Scientist: This site mixes polar groups that need hydrogen-bond partners with tryptophans, prolines and charged side chains. How does a nanobody satisfy them all? The target is the NIF system FeS cluster assembly NifU C-terminal domain-containing protein from Propionibacteriaceae.

Target sequence: MTRAIHPQSIPGEPRAVRWVTDADLPVGQVLHAPGTLGPLLEYDVLTKVMVERRGVWTWLAEDRTWTEHGPRIRDAVAAAVDLEGWEVTEGSGELLGMLAREVLEGELAGYVSSHGGHITVADATATTLELNFGGACEDCPAAASTLHDRVEASVRERYPLLTAVKRSGGPHHGSGWLGLPVPGRGR

Starting nanobody: QVQLVETGGGLVQPGGSLRLSCTASGFTFGNYDMNWVRQAPGKGLEWLSGILAGAGFTYYVDSVKGRFTISRDNAKNTLYLQMNSLQPDDTAVYFCARVKPGATSEDDLFDYWGQGTQVTVSS

Predicted starting complex, target first:
Amino acid sequence: MTRAIHPQSIPGEPRAVRWVTDADLPVGQVLHAPGTLGPLLEYDVLTKVMVERRGVWTWLAEDRTWTEHGPRIRDAVAAAVDLEGWEVTEGSGELLGMLAREVLEGELAGYVSSHGGHITVADATATTLELNFGGACEDCPAAASTLHDRVEASVRERYPLLTAVKRSGGPHHGSGWLGLPVPGRGR
Amino acid sequence: QVQLVETGGGLVQPGGSLRLSCTASGFTFGNYDMNWVRQAPGKGLEWLSGILAGAGFTYYVDSVKGRFTISRDNAKNTLYLQMNSLQPDDTAVYFCARVKPGATSEDDLFDYWGQGTQVTVSS
């Protein structure tokens, strides 16, 4: 059965396209892909392929164009998501960081800015996310806790390997004087 | 405050052409992927075509591929759909839609829609 598959831009990643799909694949960086997607990655038409819960991310090599390769890559991804033979390194700090930034700059941007605050990604591992809270978020533990929980929920929906979201640093001048770090939460 | 306004619909004979426009306001148009969707009488919504913000990639369902061309002019905040070789089954209300960043399913791809413009292809 042919799946519906839609391309999306990824903010900050001009060489990448996300192919929206509900396919049940391991989340992380793809080492080997089945079908015609495999050779595209192996022979560097695509420099990188990653999977999140709602889609497959593909990075096009610098000397290629989406106009030339897009339809072939779309067809390759659409076929591959129903095939066995995926080899995925589970989890990616790079992927988690990019997903978190997208959530912060998209879904939650209006809410965060309406409170006079800002949230940035300080660090990401394969399973943990560290956030900087600034502006009004620094001065209100209840608002910061609510925003933390909303970021965690939105990211976990796409990245189920997430085990903890924590705040960067402790009490400091400026953006760094937030309260005690929030302990990691179980799933 | 986000507004999408479609124009350019109308009555056309089979084999004819129309060019739809969608004027955007209330957001940074060039940062968003934009799509055309239609709804024929008594039918559900049918996704037709999309154009990406950053990559410039365009894509189409098979039924309109080669006949319809999506394009955008970011300086004018306008999305276009050039429709050629129109047939009676292209009769529908045509909507432009803004893609929700990070959309997680087909049912939740779009966060804002225009009012639509009627295209009628009648022999």

Colleague: The structures and effects I describe are computed predictions, with no binding measurements behind them. Numbering runs sequentially along each chain rather than by an antibody scheme.

Scientist: In the binder, A55 in CDR2 rests on target W66. T104 in CDR3 touches target R54 and R158, its backbone hydrogen-bonding to R54. Does the A55N/T104V mutant gain or lose affinity?

Colleague: It gains predicted affinity and becomes the incumbent, the design we build on and compare against. N55 still touches target W66, while V104 loses the hydrogen bond but lies against target R54, E157 and R158. Valine may suit their hydrocarbon stems, though neither substitution can take sole credit.

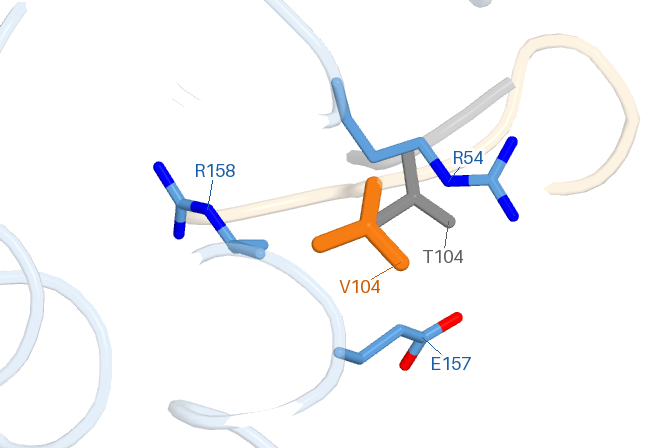
T104V beside target R54, E157 and R158, with the old side chain gray, the new one orange and target residues blue. The close-ups each come from a single predicted structure, whose polar contacts are dashed; the text goes by what most predictions agree on, which may be fewer bonds.

Scientist: Binder L52 in CDR2 sits against target P7, Q8 and V17. Changing it along with that valine, does L52R/V104W hold on more tightly?

Colleague: Seemingly not; its predicted grip loosens greatly, and no reliable binding pose emerges. Both replacements are larger, so crowding is plausible, but either could be responsible.

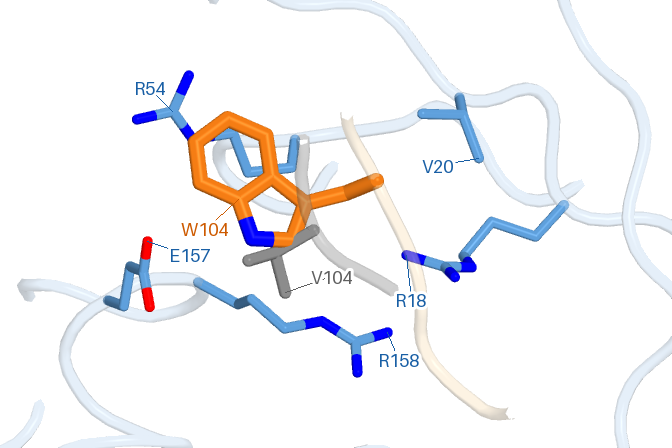
V104W laid onto the earlier design's pose, near target R18, V20, R54, E157 and R158.

Scientist: Binder G102 in CDR3 only grazes target R18, E102, E107 and R158. Does G102W/V104Q, which also replaces the valine, strengthen binding?

Colleague: No, modelled binding stays roughly where it was, so the incumbent stands. W102 meets target G106 and E107, and Q104 keeps target R54 and R158. Binder Y59 replaces framework W47 against target H6. These changes may offset one another.

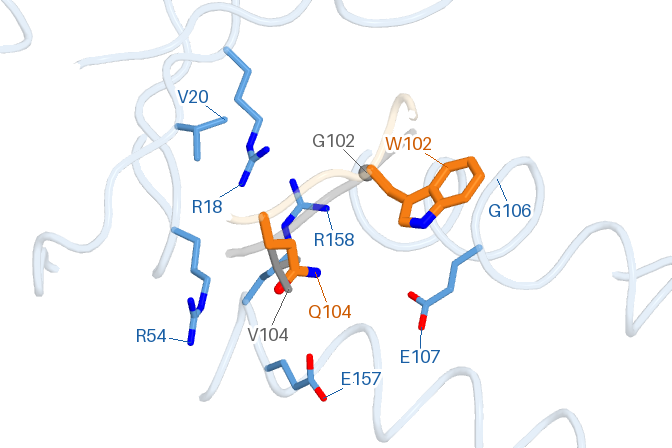
G102W/V104Q with target R54, G106, E107 and R158 among the surrounding residues.

Scientist: Binder D33 in CDR1 hydrogen-bonds to the backbone and side chain of target S9. Is D33W enhancing, neutral or detrimental?

Colleague: Severely detrimental to predicted affinity, leaving no trustworthy placement. Tryptophan cannot accept hydrogen bonds as a carboxylate does, and it is probably too bulky here.

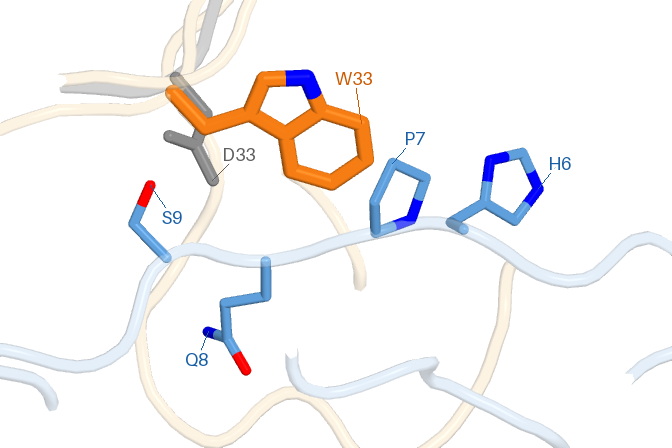
D33W beside target H6, P7, Q8 and S9.

Scientist: Binder K100 in CDR3 just brushes target Q8. Does K100R gain or lose affinity?

Colleague: It gains computed affinity and is carried forward. R100 hydrogen-bonds to target Q8 through its backbone. Lysine has the same backbone, so arginine may help indirectly by settling the loop.

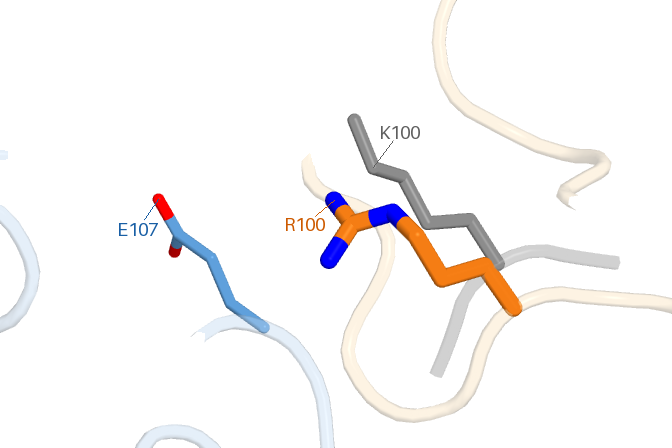
K100R with target E107.

Scientist: Binder F57 in CDR2 nestles among target P7, W19, W66, G70 and P71. Does F57I grip more tightly?

Colleague: Seemingly not; the modelled grip is far looser. I57 reaches only target W66, and the binder's A103 backbone loses its bond to target R18. A broad aromatic ring probably spans this tryptophan and proline surface in a way that isoleucine cannot.

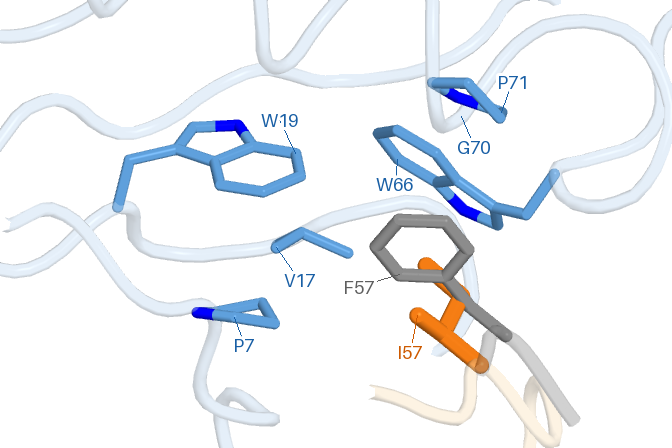
F57I among target P7, V17, W19, W66, G70 and P71.

Scientist: In the incumbent, L52 touches target P7, Q8, S9 and V17. Does L52Y strengthen the hold?

Colleague: No, predicted binding gets much weaker, and the mutant has no dependable pose. Together with the earlier mutant carrying arginine here, this suggests a snug space that takes leucine but not longer, more polar side chains.

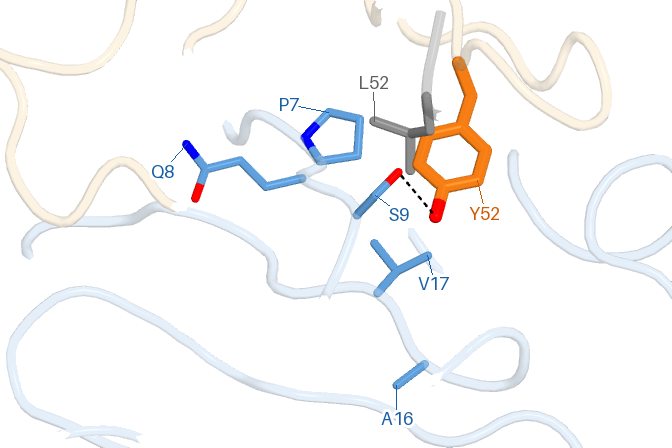
L52Y beside target P7, Q8, S9, A16 and V17.

Scientist: Binder V104 now leans on target R54 and R158. How would you classify V104P?

Colleague: Neutral for predicted affinity. P104 touches target E157 and R158. Binder R100 gains a salt bridge to target E107, and the binder's G102 backbone bonds to target R158. However, binder E106 approaches target D22, and repulsion between those acids may cancel the gains.

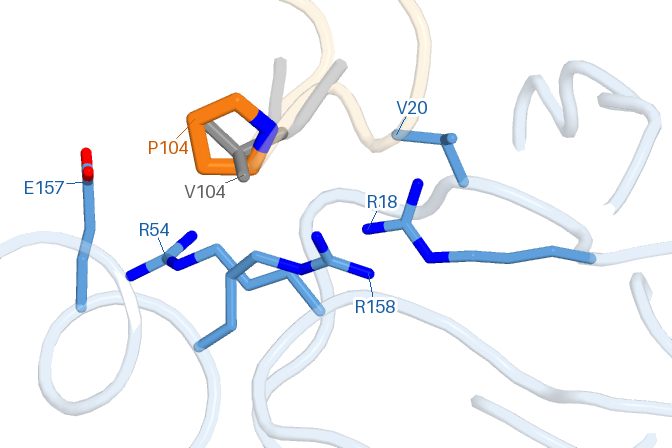
V104P near target R18, V20, R54, E157 and R158.

Scientist: What about trimming that same valine? Does V104A gain or lose affinity?

Colleague: Neither; computed affinity is conserved, and valine stays. A104 touches target E157 and R158, while binder E106 bonds to target H6 but again nears target D22. The position seems to tolerate several modest side chains.

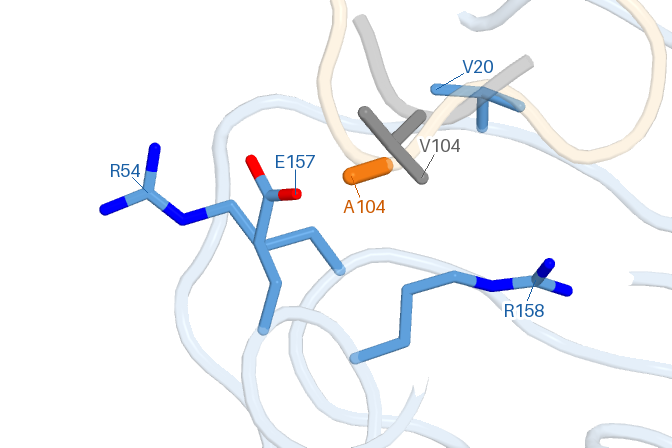
V104A near target V20, R54, E157 and R158.

Scientist: Binder V99 in CDR3 lies against target Q8. Does V99D hold on more tightly?

Colleague: Seemingly yes, by the prediction, and it becomes the incumbent. D99 hydrogen-bonds to target H6 and Q8. Binder Y59 also bonds to that histidine, and the backbones of binder A53 and G102 bond to target S9 and E102, respectively. Aspartate likely satisfies polar groups that valine could only cover.

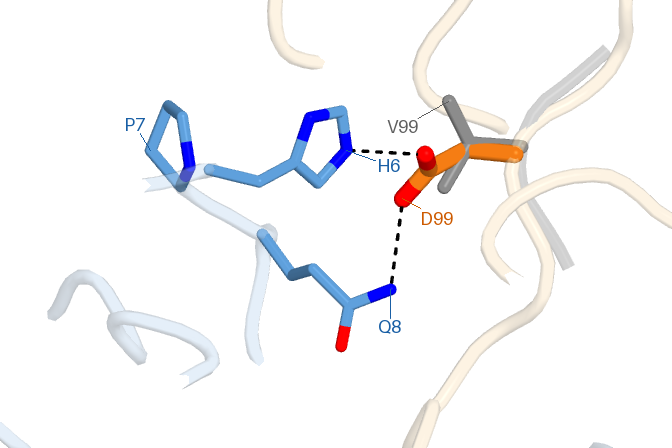
V99D beside target H6, P7 and Q8.

Scientist: Binder L109 in CDR3 contacts target H6 and V20. Does L109V strengthen binding?

Colleague: No, expected binding is about the same, so leucine remains. V109 keeps target H6 but loses V20. Binder A103 and E106 now touch that target valine, perhaps compensating.

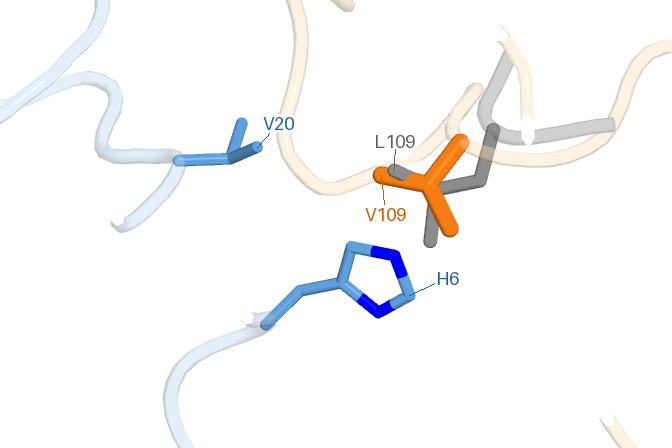
L109V with target H6 and V20.

Scientist: Binder N55 rests on target W66. Is N55V enhancing, neutral or detrimental?

Colleague: Neutral in the model, and not kept. V55 touches the same tryptophan, suggesting that this contact needs no amide. The backbone bonds from binder A53 to target S9 and binder G102 to target E102 disappear without evident cost.

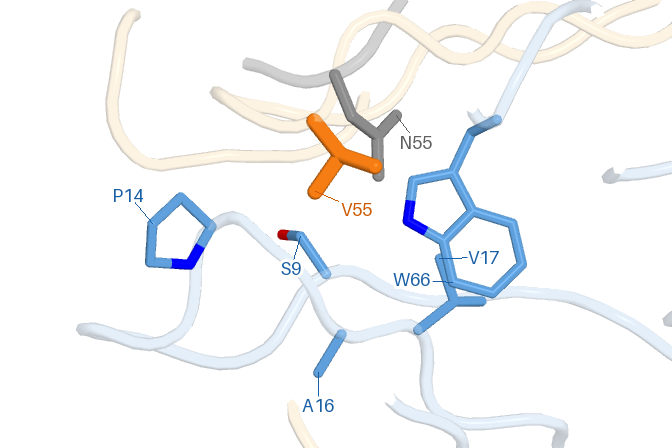
N55V near target S9, P14, A16, V17 and W66.

Scientist: Binder G56 in CDR2 scarcely reaches target T67. Does G56Y gain or lose affinity?

Colleague: Neither; predicted affinity is conserved, and glycine stays. The tyrosine finds no consistent partner on the target, which probably explains the lack of effect.

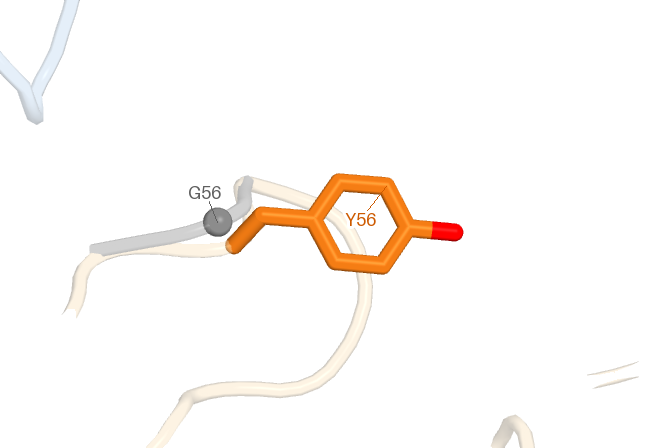
G56Y, with no target residue close enough to be drawn.

Scientist: With binder N55 on target W66 and binder D99 bonded to target H6 and Q8, does N55M/D99Q tighten the grip?

Colleague: Seemingly not; the computed grip stays similar, so the incumbent stands. M55 spreads over target S9, P14, V17 and W66. Q99 bonds to target Q8 and the P7 backbone, giving up H6. Some binder backbone bonds are lost too, so the wider packing may merely balance losses.

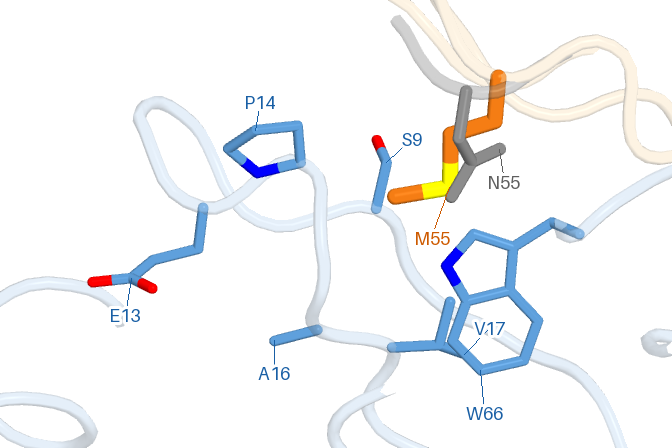
N55M near target S9, E13, P14, A16, V17 and W66.

Scientist: Binder D33 bonds to target S9, and binder D99 to target H6 and Q8. Does D33S/D99R strengthen binding?

Colleague: No, predicted binding gets weaker. S33 bonds to the side chain of target S9 but misses its backbone. R99 bonds to target Q8 and the P7 backbone, as glutamine does. The shorter serine or the arginine's bulk and charge could be responsible; this mutant cannot separate them.

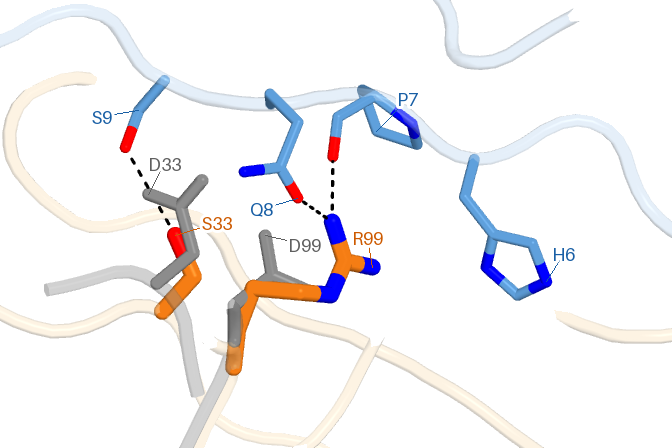
D33S/D99R beside target H6, P7, Q8 and S9.

Scientist: Which design comes out best overall?

Colleague: The one carrying A55N/V99D/K100R/T104V. It is predicted to bind far better than the starting nanobody, with a confidently modelled interface.

Final sequence: QVQLVETGGGLVQPGGSLRLSCTASGFTFGNYDMNWVRQAPGKGLEWLSGILAGNGFTYYVDSVKGRFTISRDNAKNTLYLQMNSLQPDDTAVYFCARDRPGAVSEDDLFDYWGQGTQVTVSS

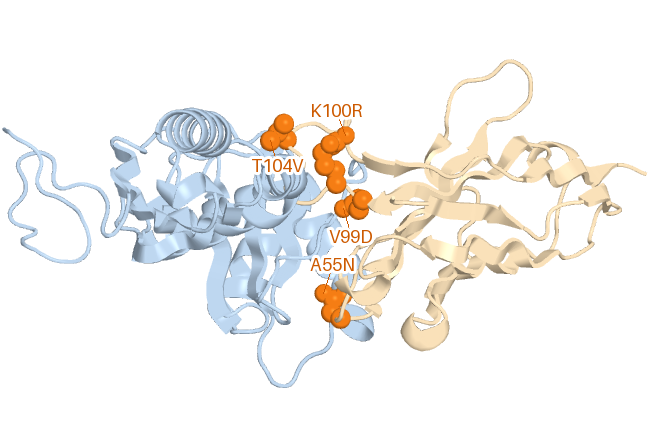
The whole final complex, with the target pale blue, the binder pale orange and side chains that differ from the start as orange spheres.

Scientist: So what does this target want from a binder?

Colleague: The predictions favor hydrogen-bond partners along the target loop from H6 to S9. The binder supplies these through D33, D99 and Y59, helped by its CDR2 and CDR3 backbones, with arginine preferred to lysine at 100. They also favor aromatic F57 against the target's tryptophans and prolines, and a compact hydrophobic L52 against target P7, Q8 and V17.

Binder positions 55, 56, 104 and 109 look more forgiving, though extra contacts alone do not ensure better predicted binding. The predictions argue against bulky rings at 33 or 52, removing the ring at 57, and the combinations L52R/V104W and D33S/D99R.